The target is a putative prophage tail component protein from Edwardsiella, possibly a single domain of it: MALVKGMDRLEAVLRDLSDKAVPAAVRRASRKVAEAAMLRAAERVASKEKLPIDKVKRRMRLYTPRGGIAAYSKITVYRSAMPVINRGSPQLILGPRGRGHTGWRGSVLTAGGRSYPGSFLVYIPKYRHWQIMHRTAAAIAAKQRLMIDATREDMSGVLTQAFEMEKDNILSEMEDELGKQLTSQLKREMKR

The starting design was a 63-residue minibinder: DYKEDFKEFMEKLKKAKTRKEAAEALNEFIDKMKELGPPSDEAMELLREATKAAFRKAVKLSQ

The two are predicted to dock like this:
Amino acid sequence: MALVKGMDRLEAVLRDLSDKAVPAAVRRASRKVAEAAMLRAAERVASKEKLPIDKVKRRMRLYTPRGGIAAYSKITVYRSAMPVINRGSPQLILGPRGRGHTGWRGSVLTAGGRSYPGSFLVYIPKYRHWQIMHRTAAAIAAKQRLMIDATREDMSGVLTQAFEMEKDNILSEMEDELGKQLTSQLKREMKR
Amino acid sequence: DYKEDFKEFMEKLKKAKTRKEAAEALNEFIDKMKELGPPSDEAMELLREATKAAFRKAVKLSQ
């Protein structure tokens, strides 16, 4: 689970309960609640940013600590800038044709309905895939043609906000799910 | 009697001043229920309520 200020207190609670109560129940409850929260956060980001949900999910990873220690699940969120090709459906919208054979002036590359002026598609044979790239500011300043980099967008704010919106859901769901998992665990142990 | 054990748990939980004390109260209730053998559906519901109460108390003590 991504750690925000209020969630530090939840971690302390889960640690104390997993030390003293039935650790397996805490582990199972936290995993189930974290999986649901991660899915809902991913759906929220995918909808807001018009991204394929699988591309959002790749920025989220669920970690479950090893057994025998205070056990609860954590969600790690990767906040690095996202390659814009991940929006999918790259299209080149052609501008007016330039003179001679130099191609189309003012053409704009789009991905997922967003425009990226100055970006272009490059096939990368080593990795057998296409990438959306642009000339670096340094390349433009130095009048170099071939210094290019992947075009990326910041996703950190959107990802953080999505998990902030899950905070109250996580607390409410942990209360209910912990009750369910503890009763189920004892039923299994006592073989009713 | 599991109803009396639940009452004792709730009294101990009310007096708890730390998360550790809340967890210990729950552990004691769980241990007593295990000693009574297979619990009834009513006893399992009391366990569910005890667990929820201990969690709420532990969250409150973390603030």

The site lay mainly on two helical stretches of the target, roughly Arg9 to Ala21 and Met174 to Met190, where hydrophobic side chains sit among charged ones. The binder met them with its second and third helices. All structures and binding effects here are a prediction model's estimates, presumably sensible but never measured.

## Trial 1

Ile30→Leu made predicted affinity much lower. Ile30, in the binder's second helix, had packed against target Leu182 and Leu186, and with leucine the model could not place the binder reliably. Both side chains are hydrophobic and equal in size, so this patch may be sensitive to where the chain branches.

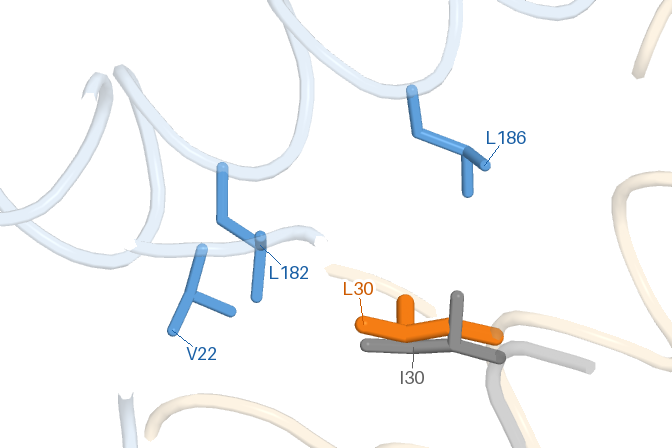
Ile30→Leu beside target Leu182 and Leu186, with the old side chain gray, the new one orange and target residues blue. Only one of the repeated predictions is pictured each time, with dashes for its possible hydrogen bonds; a bond that most other predictions lack is treated as absent in the text.

## Trial 2

With Arg19→Leu/Ser40→Asp/Arg48→Tyr, predicted affinity was far lower, and no dependable complex emerged. Binder Arg19 and Arg48 had formed salt bridges with target Asp16 and Asp176, respectively, while Ser40, in a loop, had no consistent contact. Removing both positive charges may have hurt, but the three substitutions cannot be separated.

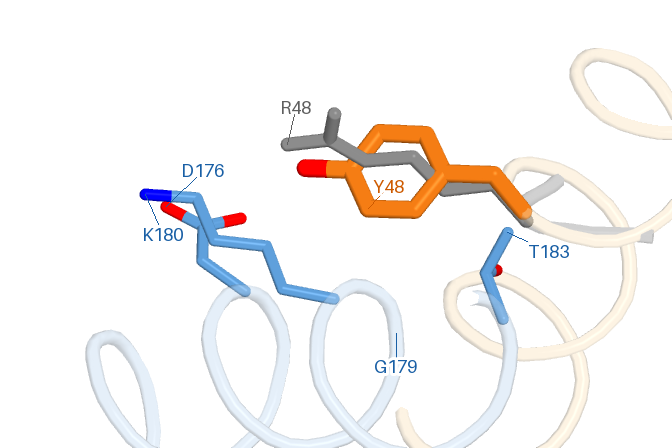
Arg48→Tyr near target Asp176, Gly179 and Lys180.

## Trial 3

Arg19→Ser gave higher predicted affinity and became the current lead. The arginine had lain against target Ala12 and Val13 and paired with Asp16. Serine instead hydrogen-bonded to Asp16, while binder Lys20 gained contact with that aspartate and binder Lys34 with target Met190. The salt bridge was therefore dispensable, and a short polar side chain perhaps let the helix settle more comfortably.

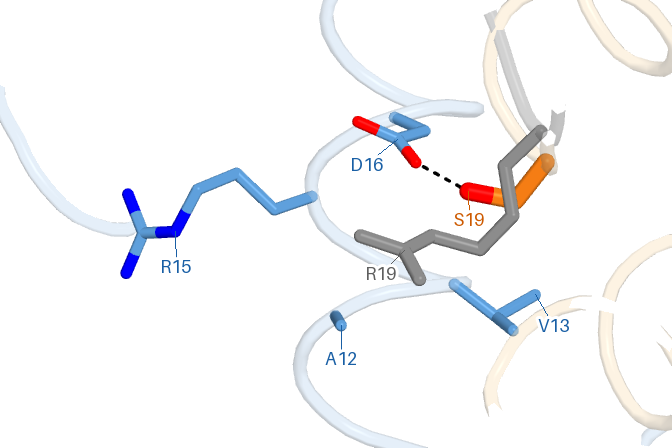
Arg19→Ser near target Ala12, Val13 and Asp16.

## Trial 4

Predicted affinity was much lower after Phe55→Lys. The ring, on the binder's third helix, had nestled among target Leu10, Val13, Leu171, Met174, Glu175 and Leu178. With lysine the binding mode became uncertain, probably because a flexible, charged chain is a poor replacement for an aromatic ring in such greasy surroundings.

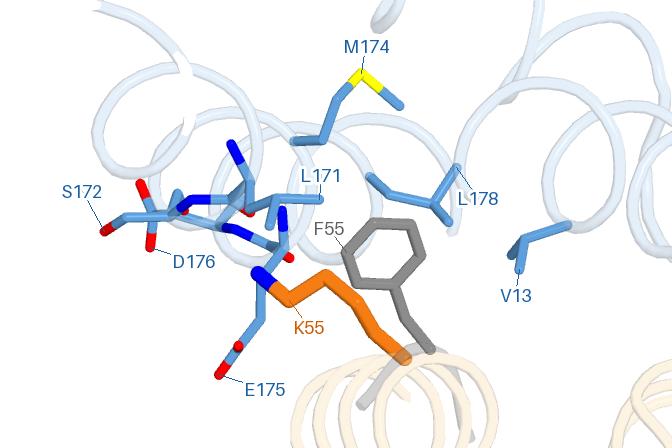
Phe55→Lys, laid onto the earlier design's pose, near target Val13, Met174, Glu175 and Leu178.

## Trial 5

Ser19→Lys/Pro39→Ile/Thr51→Ala left predicted affinity far lower than the current lead's. Binder Ser19 had hydrogen-bonded to target Asp16, Pro39 had rested on target Met190, and Thr51 had touched target Leu178, Gly179 and Leu182. The variant had no trustworthy pose. Alanine would fill less space against the leucines, though any of the substitutions could have been responsible.

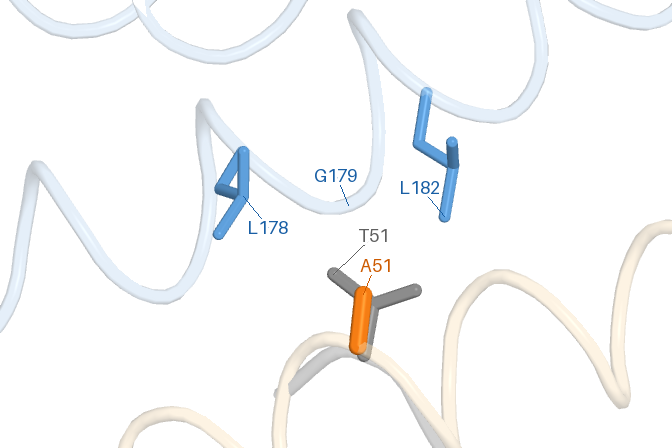
Thr51→Ala facing target Leu178, Gly179 and Leu182.

## Trial 6

For Lys20→Gly/Pro38→Glu, predicted affinity was higher, and both were carried forward. Binder Lys20 had leaned on target Asp16, whereas glycine hydrogen-bonded to it through the backbone. Binder Glu24 also gained a salt bridge with the target's own Lys20. Loop position 38 only grazed the target near Met190, before and after. The new polar contacts could explain the gain, but neither substitution was tested alone.

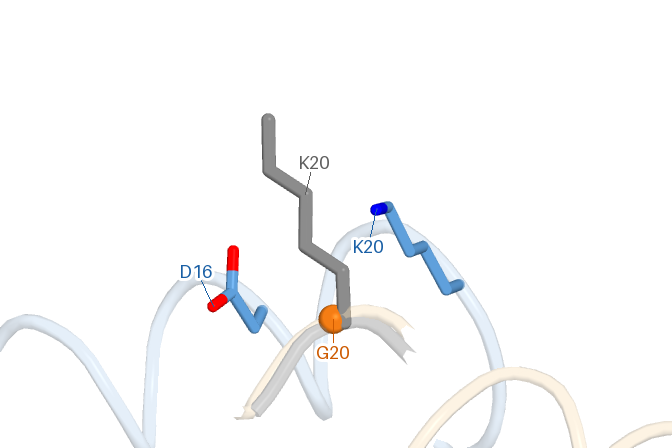
Binder Lys20→Gly near target Asp16 and Lys20.

## Trial 7

Ser19→Ala/Thr51→Ile resulted in much lower predicted affinity. Lacking a hydroxyl, binder Ala19 lost the hydrogen bond to target Asp16 and merely brushed Val13. Binder Gly20 lost its bond to Asp16 too, and binder Ala23 and Glu24 came away from target Lys20. Ile51 kept threonine's neighbors, target Leu178, Gly179 and Leu182. The losses clustered on the second helix, suggesting that this pose relied on the serine.

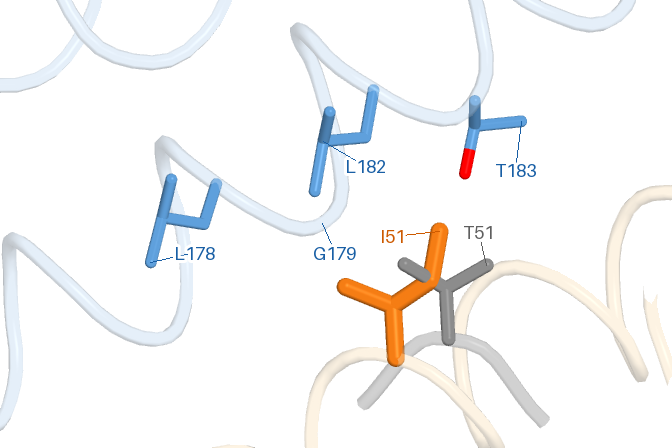
Thr51→Ile against target Leu178, Gly179 and Leu182.

## Trial 8

Predicted affinity came out far lower with Ser19→Lys/Glu38→Gly, and the binder's position was left unresolved. Binder Glu38 had hardly reached target Met190, while Ser19 had held the hydrogen bond to target Asp16. Lysine might seem a natural partner for aspartate, yet both variants carrying Lys19 fared badly. Its length may be unsuitable here, although it was never introduced on its own.

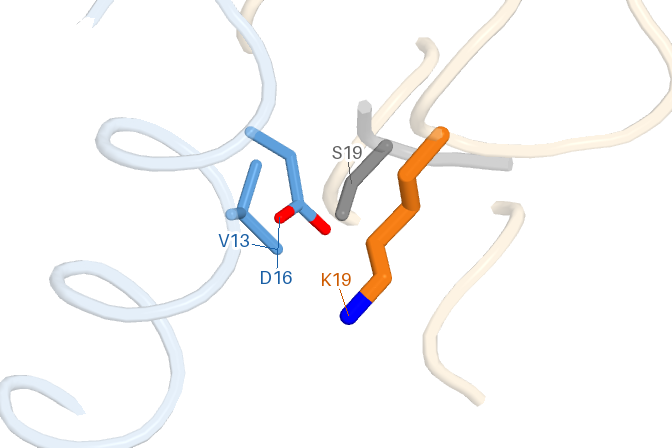
Ser19→Lys near target Val13 and Asp16.

## Trial 9

Asn27→Leu produced much lower predicted affinity. Binder Asn27 had sat against target Lys20 and Ala21, and in the starting design it had hydrogen-bonded to their backbone. Leucine is similar in size but has no polar amide, which may be why no convincing arrangement of the two proteins was found.

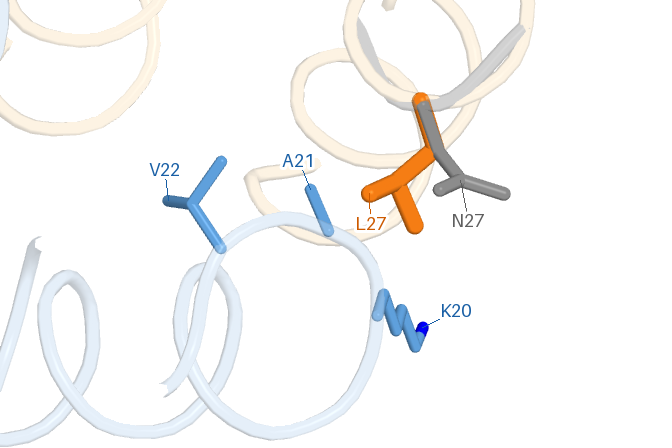
Asn27→Leu, laid onto the earlier design's pose, near target Lys20 and Ala21.

## Trial 10

After Glu38→Leu, predicted affinity was lower. Glutamate had only skimmed target Met190, and leucine did little more, lightly touching Met190 and Leu17. Yet the binder shifted: its Ser19 and Gly20 lost their hydrogen bonds to target Asp16, its Ala23 moved from target Leu17 to Arg9, and its Leu26 met target Val13 and Leu14. The slight contacts at position 38 do not explain that movement.

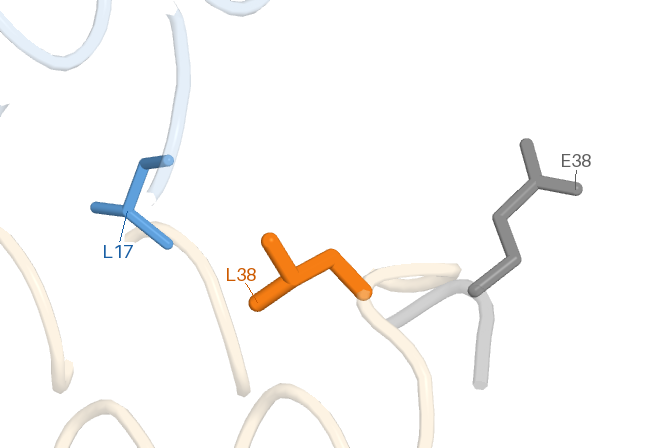
Glu38→Leu near target Leu17, with the old binder laid onto the new pose.

## Trial 11

Gly20→Lys/Asp31→Lys/Thr51→Ile yielded higher predicted affinity, making this variant the current lead. Binder Asp31 had lacked a regular partner, but Lys31 formed a salt bridge with target Asp16 and packed against Leu17. Ile51 offered target Leu178, Gly179 and Leu182 a more hydrophobic surface than threonine had.

The pose moved as well. The restored binder Lys20 only grazed target Arg9 and Val13, and the hydrogen bonds from positions 19 and 20 to Asp16 disappeared. Binder Ser19 now rested on target Arg9, and Ala23 on target Leu10 and Val13. Lys31 plausibly took over as Asp16's partner, though credit belongs to the set. Ile51, also present in trial 7, was evidently acceptable in this company.

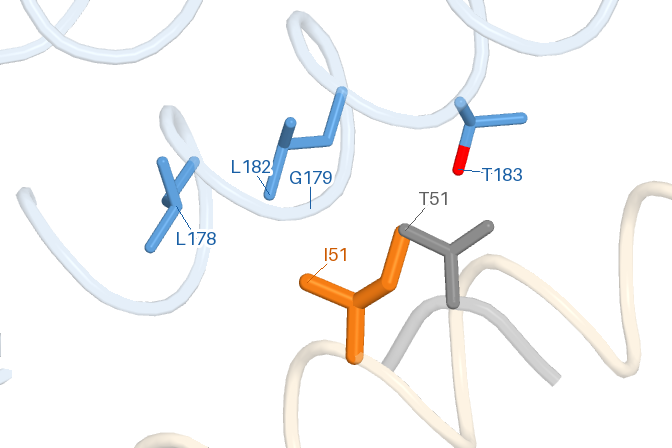
Thr51→Ile beside target Leu178, Gly179, Leu182 and Thr183.

## Trial 12

Ala23→Val/Pro39→Arg led to lower predicted affinity. Binder Ala23 had fitted against target Leu10 and Val13, but valine lay on Asp16 and Leu17 instead. Binder Ser19 lost target Arg9, and Asn27 lost target Val13 and Leu14. Arg39 packed along target Lys187, Met190 and Lys191, where proline had made little contact. Valine's bulk may have disturbed the helix packing, or arginine may have been unwelcome beside the lysines.

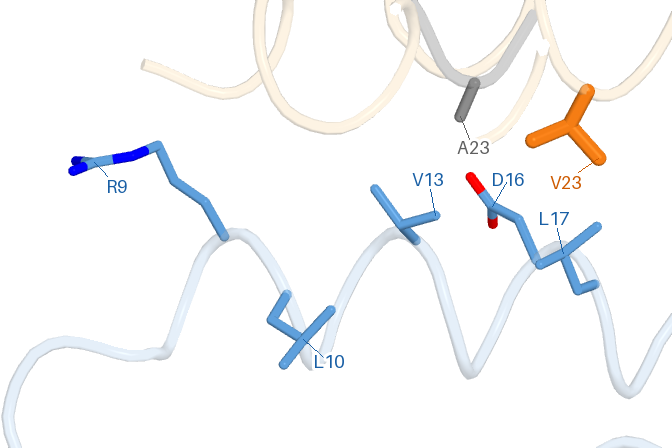
Ala23→Val near target Leu10, Val13, Asp16 and Leu17.

## Trial 13

Predicted affinity was lower for Lys31→Gly/Ile51→Val. Glycine gave up the salt bridge to target Asp16 and the contact with Leu17, while the smaller valine still touched target Leu178, Gly179 and Leu182. The binder slid, returning its Ser19 to Asp16 and taking its Ala23 off target Leu10 and Val13. This fits the idea that Lys31 held the newer pose, although the shorter side chain at 51 may also have mattered.

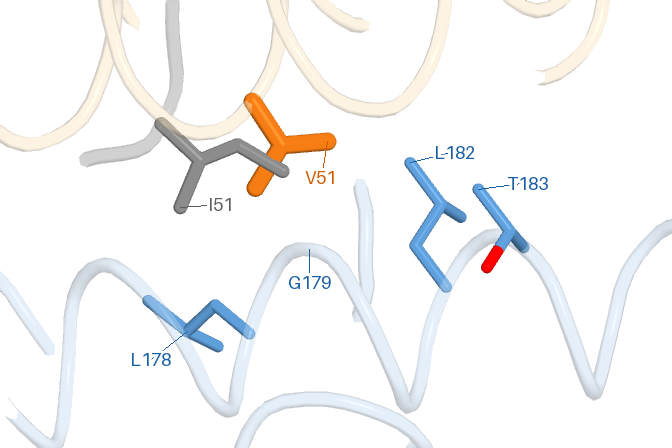
Ile51→Val facing target Leu178, Gly179 and Leu182.

## Trial 14

With Ala23→Glu/Phe55→Ile, predicted affinity was much lower, and the model settled on no clear complex. Binder Ala23 had faced target Leu10 and Val13, an awkward place for a charge. Phe55 had been surrounded by target Val4, Met7, Leu10, Met174, Glu175 and Leu178, a space that isoleucine would probably fill less well. Either change might have been enough.

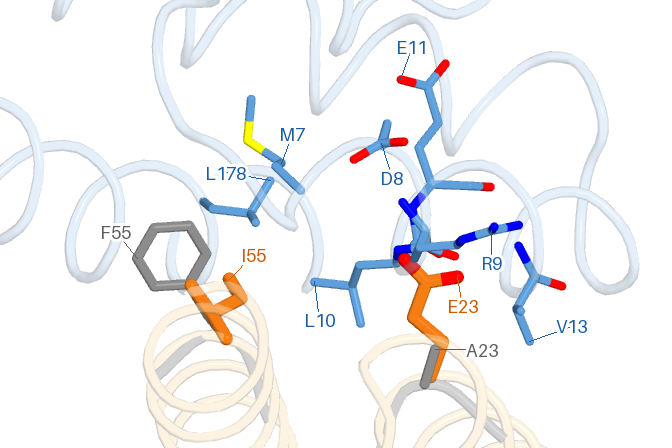
Ala23→Glu/Phe55→Ile, laid onto the earlier design's pose, near target Met7, Leu10, Val13 and Leu178.

## Trial 15

Leu47→Asn/Arg56→Ala/Ala58→Asp brought far lower predicted affinity. On the third helix, Leu47 had packed against target Thr183 and Leu186, Arg56 had paired with target Glu175, and Ala58 had just reached target Gly6. The variant could not be positioned with any assurance. Losing a hydrophobic contact and a salt bridge together is a likely cause, with the share of each unknown.

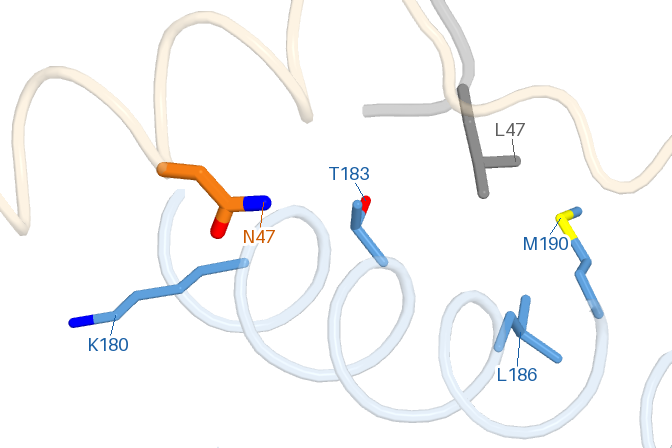
Leu47→Asn, laid onto the earlier design's pose, near target Thr183 and Leu186.

## Trial 16

Under Leu26→Gln/Pro39→Val/Phe55→Leu, predicted affinity was far lower, with no credible binding geometry. Binder Leu26 had packed on target Leu14, and Pro39 had lightly touched target Lys187 and Met190. Leucine at 55 kept the hydrophobic character but lacked the broad ring that had spanned target Met7, Leu10, Met174 and Leu178. That loss and the polar Gln26 are both plausible causes.

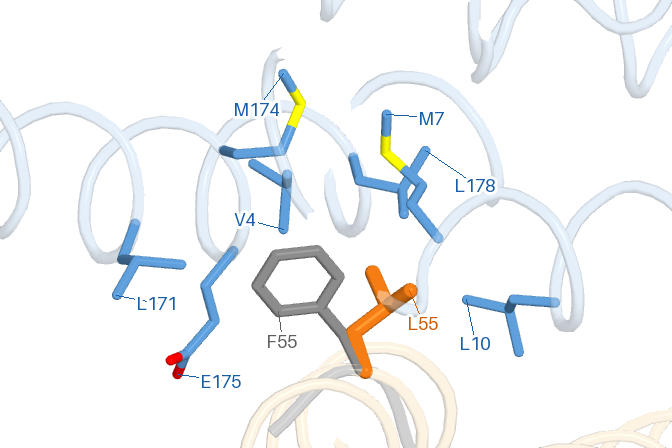
Phe55→Leu, laid onto the earlier design's pose, near target Met7, Leu10, Met174 and Leu178.

## What the predictions favor

The best design came from trial 11 and carried Arg19→Ser/Asp31→Lys/Pro38→Glu/Thr51→Ile. Its modelled interface was confident, and its predicted affinity was much higher than the starting design's.

Its sequence: DYKEDFKEFMEKLKKAKTSKEAAEALNEFIKKMKELGEPSDEAMELLREAIKAAFRKAVKLSQ

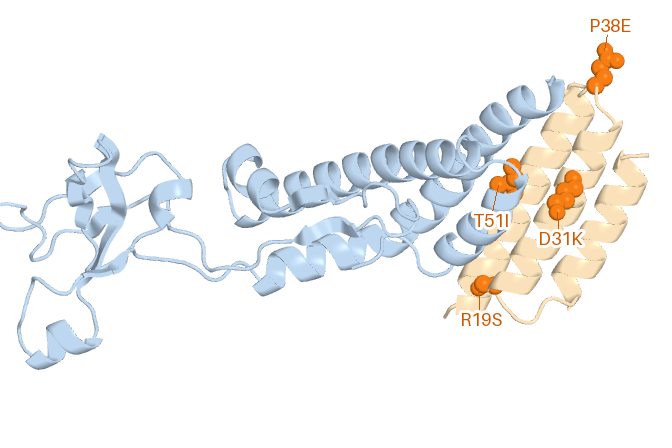
The final complex, with the target pale blue, the binder pale orange and side chains that differ from the start as orange spheres.

The predictions favor a hydrophobic core of binder Ile30, Leu47, Ile51 and Phe55 against the target's Leu178, Leu182 and Leu186, with the aromatic ring also reaching target Met7 and Leu10. On the second helix, they favor small residues at 19 and 23, serine and alanine respectively, Leu26 against target Leu14, and asparagine at 27. Around the core, positive side chains suit the target's acids: binder Lys31 with Asp16, Lys52 with Asp176, and Arg56 with Glu175.

The clearest substitutions to avoid, each tested alone, were lysine at 55 and leucine at 27, 30 or 38. Evidence from combined changes also argues against long side chains at 19, bulk or charge at 23, polar residues at 26 or 47, and aliphatic replacements for Phe55.